The target was the flavin reductase like domain-containing protein of Hypericibacter adhaerens.

Target sequence: MLRRTLRSLITGVTVVTTFDAEGKPRGFTANSFTSVSLEPPLVLVCIAHRAGSFPAFRAARHFAINILSESQAEISQRFASPLPDKFAGIEYRDETDKAPLIAGSLAWLDCHRHDAVEAGDHLILIGEVTRLGHQDARPLGYCGGDYLRFDSLRPASPAGARAPAASSFTPDARHGGRNP

Starting minibinder: SEEEKEKEAIELAIIHYFGSVFLSYGIEEPSKEEYEKALKFFKKEYKKHGGDKEKFMKWVKKYSEEERQ

Predicted complex (target, then binder):
Amino acid sequence: MLRRTLRSLITGVTVVTTFDAEGKPRGFTANSFTSVSLEPPLVLVCIAHRAGSFPAFRAARHFAINILSESQAEISQRFASPLPDKFAGIEYRDETDKAPLIAGSLAWLDCHRHDAVEAGDHLILIGEVTRLGHQDARPLGYCGGDYLRFDSLRPASPAGARAPAASSFTPDARHGGRNP
Amino acid sequence: SEEEKEKEAIELAIIHYFGSVFLSYGIEEPSKEEYEKALKFFKKEYKKHGGDKEKFMKWVKKYSEEERQ
Repeated sequence: MLRRTLRSLITGVTVVTTFDAEGKPRGFTANSFTSVSLEPPLVLVCIAHRAGSFPAFRAARHFAINILSESQAEISQRFASPLPDKFAGIEYRDETDKAPLIAGSLAWLDCHRHDAVEAGDHLILIGEVTRLGHQDARPLGYCGGDYLRFDSLRPASPAGARAPAASSFTPDARHGGRNP
Repeated sequence: SEEEKEKEAIELAIIHYFGSVFLSYGIEEPSKEEYEKALKFFKKEYKKHGGDKEKFMKWVKKYSEEERQ
């Protein structure tokens, strides 16, 4: 069964958001997020045709992808549900009037719609990233139908403490450049 | 009020059930028809548990877990 097989893949969790034509916030939970391109900077997510928010996202010229932190499993469940008002009690920023940015998220990507591709019972939304940001938080994971918390995201300790015979090393200047 | 408690419990059940079942393979927001069916179903189940939110939610979690298998 396709469903059972797909449950074997560990993913992160996102909530995709937009403002509809009437200015109302809309959003849905997705674990189909993937990066597509660095130049131009493209990402994608998928939305089902039968989703209640589908008309809003089909029409949207802008959307945001909110990568959830480990503390946001309840937000994930809420935006995966068919409730009529998913934003009730949800804190978000809308400073650019482009799309809601959910408070507490690990990372966020503001997207201009680059393309939309029909694929069976889903629409693939391809977005060009125009702004992005992140914070120091642990990601929300999903595998086997369960939300996961990660006790550690540290690299394994090196097998030895031997320093390489190192020449000078130029630090990556982009390390200090945060998205606006 | 008892009516507000019932509404909250049913909404939590809907959130939990769909979050547990539909995310298992990347399913997103269910249809309006699925919402209406779920509302009717969980309203009936809430009454079967005597309107006891804690008892009902314990049952909902177990039911959702069984549906995932």

Every structure and binding effect described here was computed, so however plausible, none is a measurement.

## Variant 1: positions 19 and 23

Modeling suggested that Gly19Met and Leu23Ile, versus the starting design, loosened binding to the target. The edits added a side chain in the binder's first helix and moved a branch point in the following loop. Neither design could be placed reliably on the target, so no contacts explained the difference. The starting design remained the incumbent.

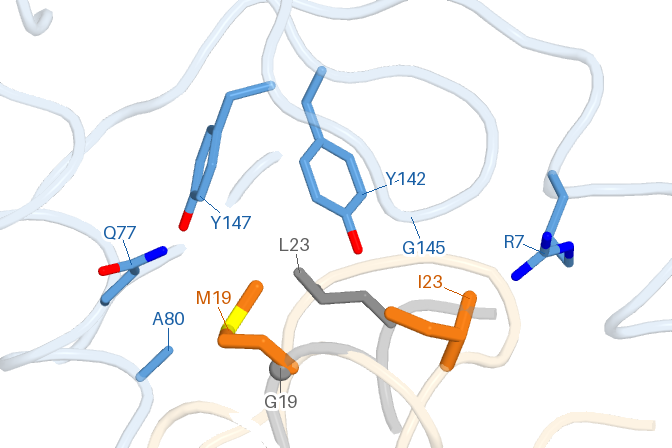
Gly19Met and Leu23Ile near target Arg7, Gln77 and Tyr142, with the old binder overlaid on the new pose, old side chains gray, new ones orange and target residues blue. In every panel, a dashed line is a polar contact in that particular model; the discussion ignores those that don't recur across predictions.

## Variant 2: positions 30 and 35

In the variant with Pro30Gly and Tyr35Met, predicted recognition of the target was poorer. The binder gave up a rigid proline in its loop and an aromatic ring in its second helix. Its position was uncertain before and after, leaving the cause open, and both edits were dropped.

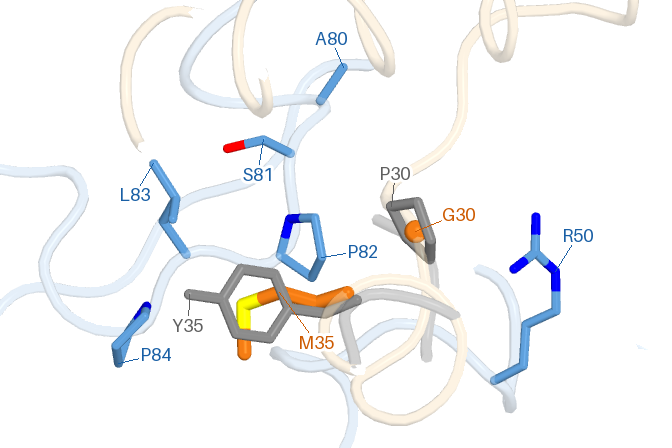
Pro30Gly and Tyr35Met beside target Arg50, Pro82, Leu83 and Pro84.

## Variant 3: position 18

The binder with Phe18Ile was predicted to underperform the incumbent. A flat ring in the first helix became a smaller, branched side chain. Once again there was no dependable complex to interpret, and Phe18 stayed.

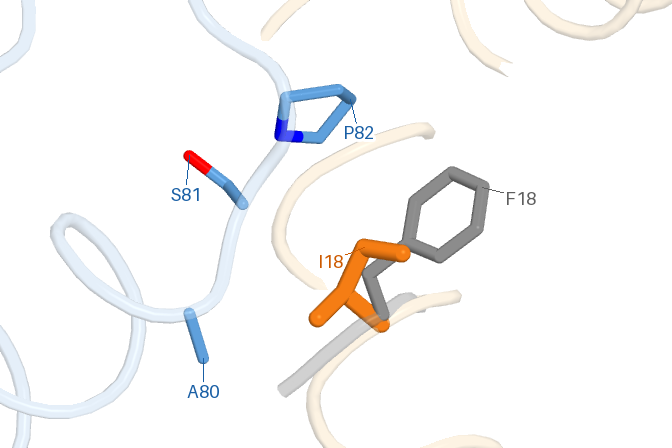
Phe18Ile beside target Ala80, Ser81 and Pro82.

## Variant 4: positions 23 and 27

With Leu23Pro and Ile27Phe installed, the design was predicted to be a superior binder, and it became the incumbent. A well-defined complex now appeared. The binder's Phe27 nestled among target Val13, Thr29, Ala30, Asn31, Ala80, Tyr142 and Tyr147, while Pro23 rested against target Tyr142 and hydrogen-bonded to it through the backbone.

Small side chains and tyrosine rings make plausible surroundings for a phenyl group, and proline may have stiffened the loop that presented it. Because the edits arrived together, this variant could not divide the credit.

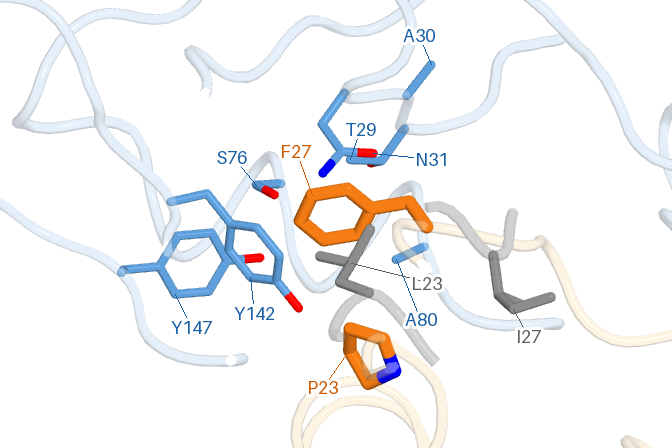
Leu23Pro and Ile27Phe with target Thr29, Asn31, Ala80, Tyr142 and Tyr147.

## Variant 5: position 18

Were the binder to take on Phe18Gln, the predicted result would be a large loss of binding. In the incumbent, Phe18 lay against target Pro82, and with glutamine the binder no longer had a credible placement. Aromatic faces stack well on proline rings, an interaction that a flexible, polar side chain probably could not replace. Phe18 was kept.

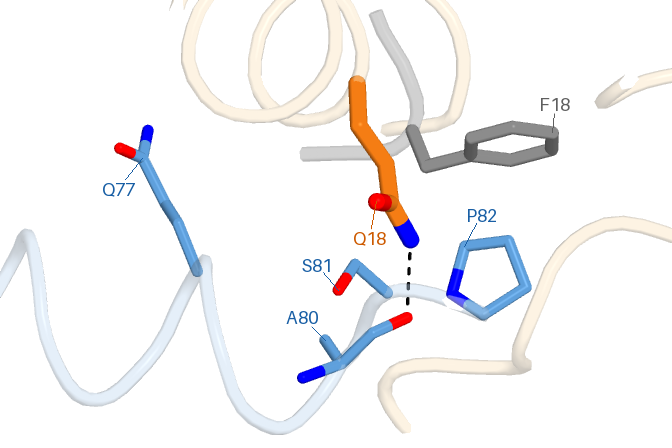
Phe18Gln near target Gln77, Ala80, Ser81 and Pro82.

## Variant 6: positions 30 and 35

For Pro30Asn with Tyr35Asp, the computed verdict was a severely impaired binder. The binder's Pro30 had touched target Ser81 and Pro82 and shared a backbone hydrogen bond with target Gly52. Its Tyr35 had covered target Pro82, Leu83 and Pro84.

The variant lost its defined pose and was discarded. Putting polar groups against this largely nonpolar loop was a likely cost, though either edit could have dominated.

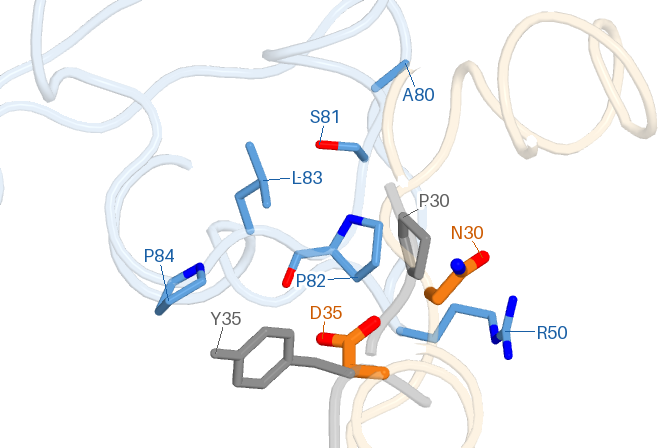
Pro30Asn and Tyr35Asp alongside target Ser81, Pro82, Leu83 and Pro84.

## Variant 7: positions 27 and 28

The modeled complex suggested that Phe27Asp and Glu28Gly left binding about the same, and the incumbent stood. The pose, however, shifted. The binder's Asp27 left the phenylalanine's pocket and only grazed target Ala48, Ala51 and His122. Gly28 gave up the glutamate's salt bridge to target Arg50, merely brushing target Phe28, Thr29 and Ala51.

Elsewhere, binder Pro23, Tyr25 and Glu29 lost contact with target Tyr142, Arg3 and Phe28, respectively. New backbone hydrogen bonds joined binder Gly26 to target His122 and binder Glu29 to target Gly52. These may have compensated, so the tie did not show that the pocket accepted a charge.

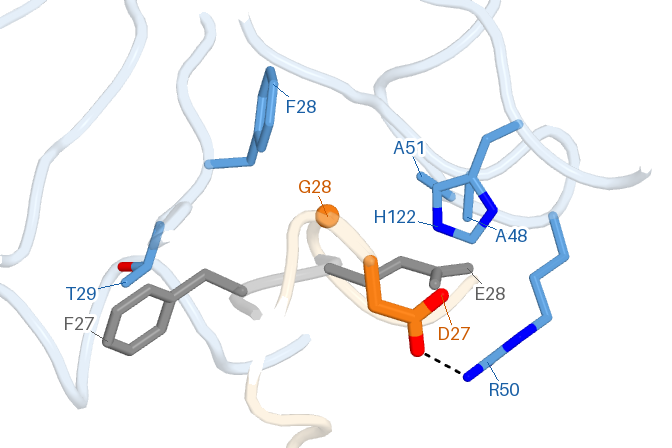
Phe27Asp and Glu28Gly near target Ala48, Arg50, Ala51 and His122, with the old binder overlaid on the new pose.

## Variant 8: positions 14 and 27

In the variant with Ile14Lys and Phe27Leu, predicted recognition was much poorer. Ile14, in the binder's first helix, had leaned on target Pro82 and Leu83, while Phe27 had occupied the pocket by target Tyr142 and Tyr147. No reliable pose survived. A charge at a greasy contact and a smaller pocket residue were both plausible causes, and neither edit was retained.

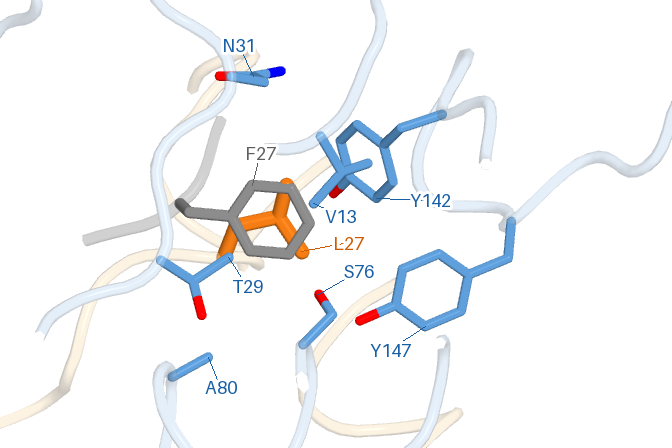
Phe27Leu among target Val13, Thr29, Asn31, Tyr142 and Tyr147.

## Variant 9: position 19

The binder with Gly19Asn was predicted to outbind the incumbent by a wide margin, and it took over. Glycine had made no consistent contact from this spot in the first helix. Asparagine settled against target Gln77 and hydrogen-bonded to its backbone.

The short amide apparently had the right reach for a polar partner that glycine had left unused. The gain came even though binder Pro23 and Glu29 lost contact with target Tyr142 and Phe28, and binder Arg68 lost a salt bridge to target Asp146.

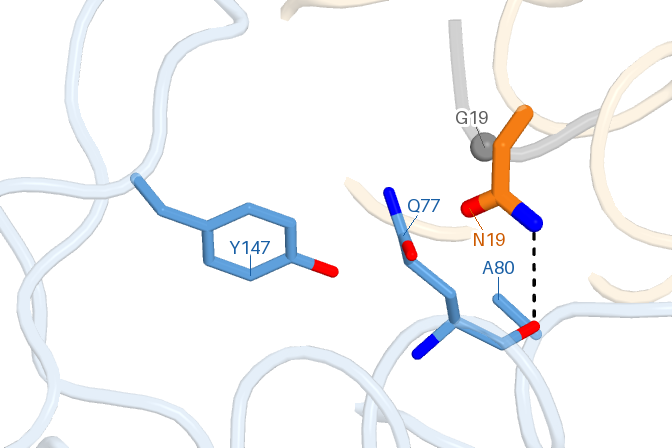
Gly19Asn with target Gln77, Ala80 and Tyr147.

## Variant 10: positions 27 and 30

With Phe27Leu and Pro30Ala installed, the design was expected to be a far inferior binder, and it was set aside. Leu27 kept most of the pocket contacts and added a backbone hydrogen bond to target Asn31, but missed target Ala80. Ala30 on the binder still touched target Pro82, lost Ser81, and switched its backbone hydrogen bond from target Gly52 to Ala80.

The binder's Glu28 also stopped resting on target Ala48 and Arg50 and bonded to His122, while its Glu29 regained target Phe28. These new contacts seemingly could not make up for a less snug or less rigid loop.

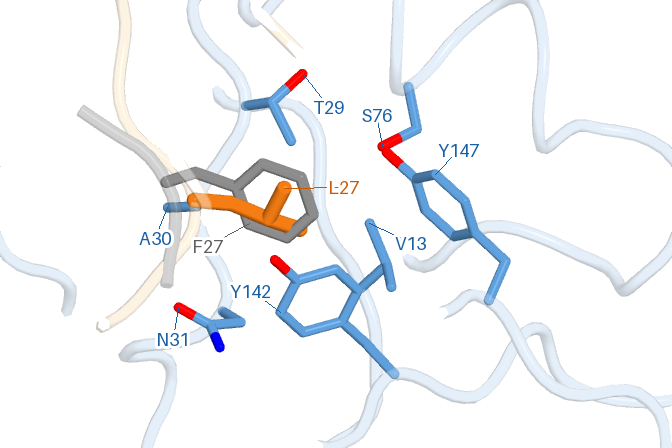
Phe27Leu with target Val13, Ala30, Asn31, Tyr142 and Tyr147.

## Variant 11: position 18

Were the binder to adopt Phe18Met, the predicted result would be a steep loss of binding. The contact between Phe18 and target Pro82 gave way to a complex too uncertain to read. Methionine is hydrophobic, so greasiness alone seemed insufficient here, and the flat, rigid ring probably mattered. The incumbent kept Phe18.

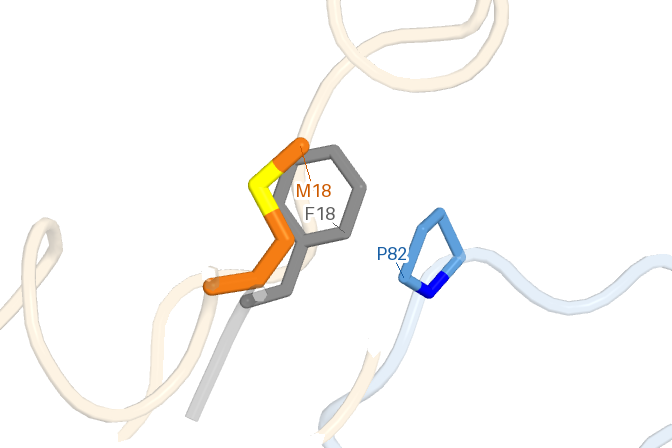
Phe18Met next to target Pro82.

## Variant 12: positions 15 and 34

For Ile15Tyr with Glu34Ala, the computed verdict was a badly impaired binder. Ile15, in the binder's first helix, had fitted against target Gln77, Arg78 and Leu83. Glu34, in the second helix, had formed a salt bridge with target Arg50.

The variant could not be docked with confidence and went no further. Tyrosine may have crowded its site, and alanine could not pair with arginine, but the two effects were inseparable.

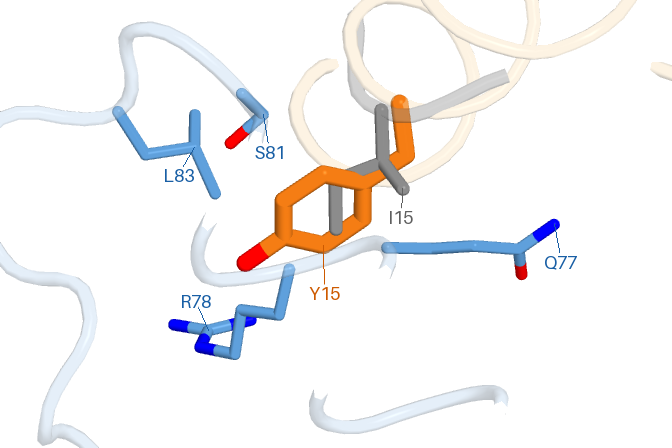
Ile15Tyr near target Gln77, Arg78 and Leu83, with the variant overlaid on the earlier design's pose.

## Variant 13: positions 18 and 27

Modeling suggested that Phe18Trp and Phe27Met, versus the incumbent, greatly loosened binding. The edits replaced both the binder's ring on target Pro82 and its ring in the pocket by target Tyr142, and the pose became unresolved. Tryptophan may have been too bulky and methionine too flexible, though neither was tested alone. Both phenylalanines stayed.

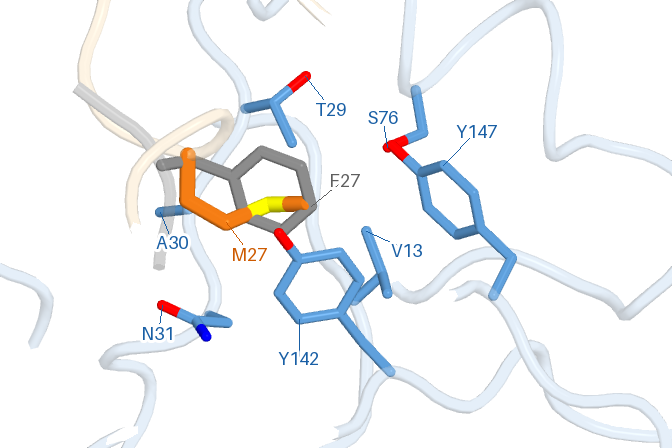
Phe27Met among target Val13, Thr29, Asn31, Tyr142 and Tyr147.

## Variant 14: positions 24 and 32

In the variant with Ser24Gly and Lys32Asn, predicted recognition was better, making it the new incumbent. The edited sites themselves explained little. Gly24, in the binder's loop, kept serine's backbone hydrogen bond to target Gly145. Asn32, in the second helix, only skimmed target Gly52, as lysine had.

The new contacts lay elsewhere. Binder Phe22 met target Ala80, and binder Lys7 formed a salt bridge with target Asp85, although binder Glu11 also drew near that like charge. Glycine might have let the loop settle differently, but neither edit could be credited alone.

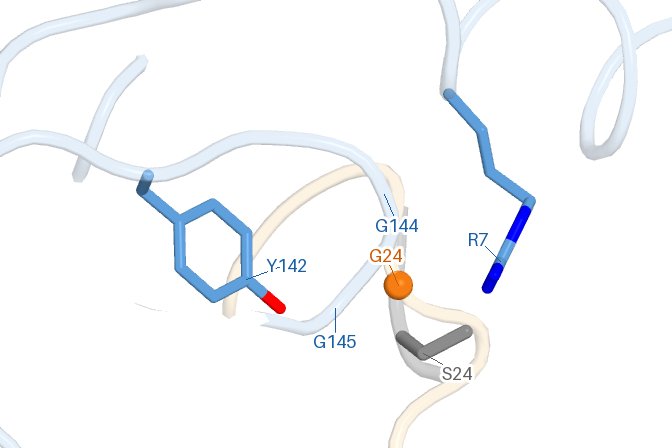
Ser24Gly beside target Arg7, Tyr142, Gly144 and Gly145.

## Variant 15: positions 15 and 29

The binder with Ile15Met and Glu29Met was predicted to underperform the incumbent severely. Glu29, in the binder's loop, had lain against target Phe28, Ala51, Gly52 and Ser53. It had also hydrogen-bonded to the backbone and side chain of Ser53 and formed a salt bridge with target Lys86.

Methionine could not reproduce that polar network, and at position 15 it replaced the compact side chain beside target Leu83. Either change might explain why no convincing pose remained, and both were dropped.

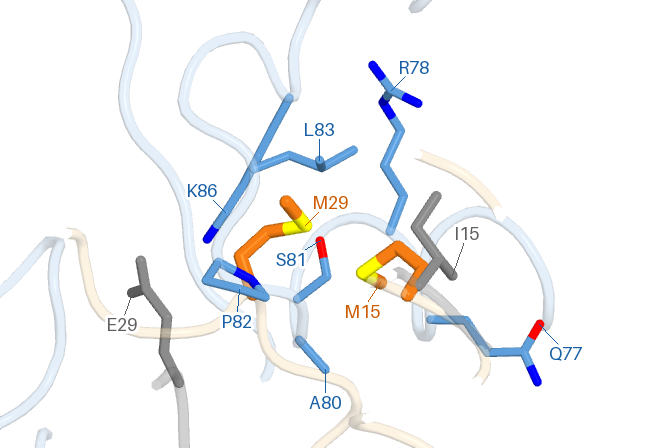
Ile15Met and Glu29Met near target Gln77, Arg78, Leu83 and Lys86, with the variant overlaid on the earlier design's pose.

## Variant 16: positions 15 and 27

With Ile15Thr and Phe27Leu installed, the design was predicted to be a much weaker binder, so the incumbent held. Thr15 kept target Gln77 and picked up Ser81, but lost Arg78 and Leu83. Leu27 retained the phenylalanine's neighbors and added a backbone hydrogen bond to target Asn31.

The binder's Lys7 and Glu11 moved away from target Asp85, its Phe22 left target Ala80, and its Arg68 approached the like-charged target Arg7. Weaker nonpolar packing at position 15 was a plausible contributor, though leucine may also have filled the pocket less well.

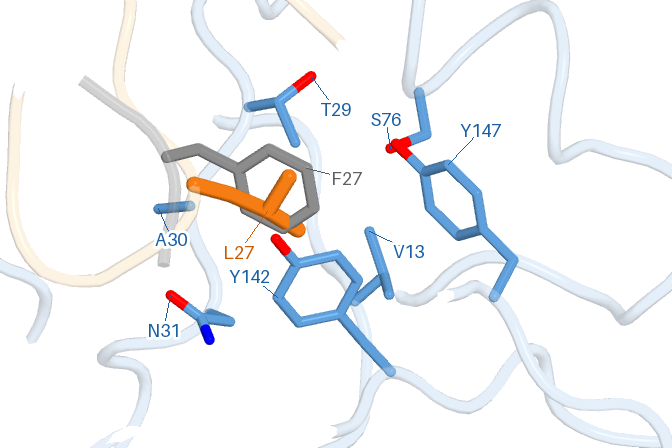
Phe27Leu with target Thr29, Ala30, Asn31, Tyr142 and Tyr147.

## Variant 17: position 27

Were the binder to revert through Phe27Ile, the predicted result would be a loss of binding. Isoleucine still touched target Thr29, Asn31 and Tyr142, and gained a backbone hydrogen bond to Asn31, but no longer reached Val13, Ala30 or Tyr147.

Nearby, binder Phe22 and Tyr25 lost contact with target Ala80 and Arg7, and binder Gly24 lost its bond to target Gly145. This single edit isolated the value of Phe27, suggesting that its ring both filled the pocket and steadied the loop. Phenylalanine was retained.

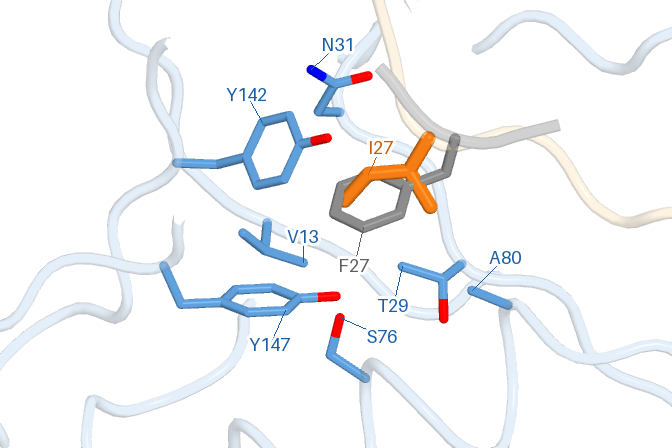
Phe27Ile among target Val13, Thr29, Asn31, Tyr142 and Tyr147.

## Variant 18: positions 15 and 19

For Ile15Leu with Asn19Gln, the computed verdict was a greatly impaired binder. Both original residues had touched target Gln77, with Asn19 bonding to its backbone, and the variant had no trustworthy pose. Leucine only moves a branch and glutamine only adds a methylene, so at least one of these sites seemed to demand precise geometry. Neither edit was kept.

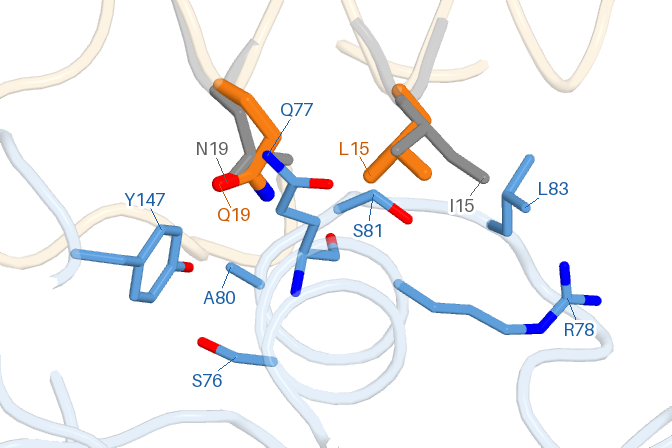
Ile15Leu and Asn19Gln near target Gln77, Arg78 and Leu83, with the variant overlaid on the earlier design's pose.

## The resulting design

The best design overall was variant 14, carrying Gly19Asn, Leu23Pro, Ser24Gly, Ile27Phe and Lys32Asn. It had a confidently modeled interface and was predicted to bind far better than the starting design.

Final sequence: SEEEKEKEAIELAIIHYFNSVFPGYGFEEPSNEEYEKALKFFKKEYKKHGGDKEKFMKWVKKYSEEERQ

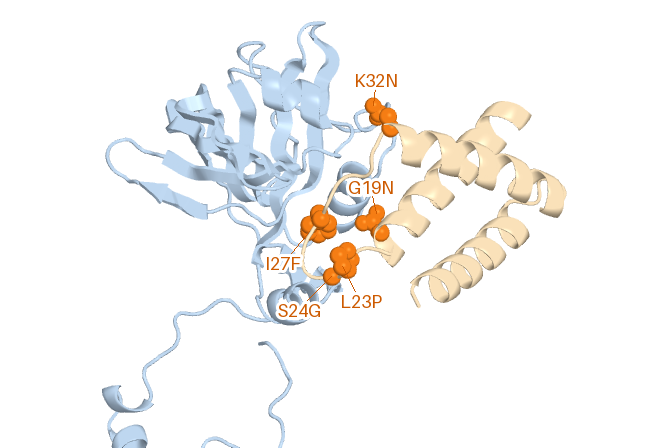
The final complex, with the target pale blue, the binder pale orange and side chains that differ from the start as orange spheres.

## What this target wants

The predictions favored phenylalanine at binder position 27, in the pocket formed by target Val13, Thr29, Ala30, Asn31, Tyr142 and Tyr147. They also favored phenylalanine at 18, against target Pro82, and asparagine at 19, reaching the backbone of target Gln77. Single edits supported each of these choices.

Paired edits gave less direct support for the rest. Binder Ile14, Ile15, Pro30 and Tyr35 supplied nonpolar contact along the target's stretch from Ser81 to Pro84. Acidic side chains suited binder position 29, facing target Ser53 and Lys86, and positions 28 and 34, facing target Arg50. Binder Pro23 and Gly24 each arrived in a favorable pair and ended up making backbone hydrogen bonds to target Arg7 and Gly145.

The predictions argued against placing polar or charged groups on the target's Pro82 and Leu83 patch, trading either key phenylalanine for an aliphatic side chain, or assuming that a conservative swap near target Gln77 would be harmless.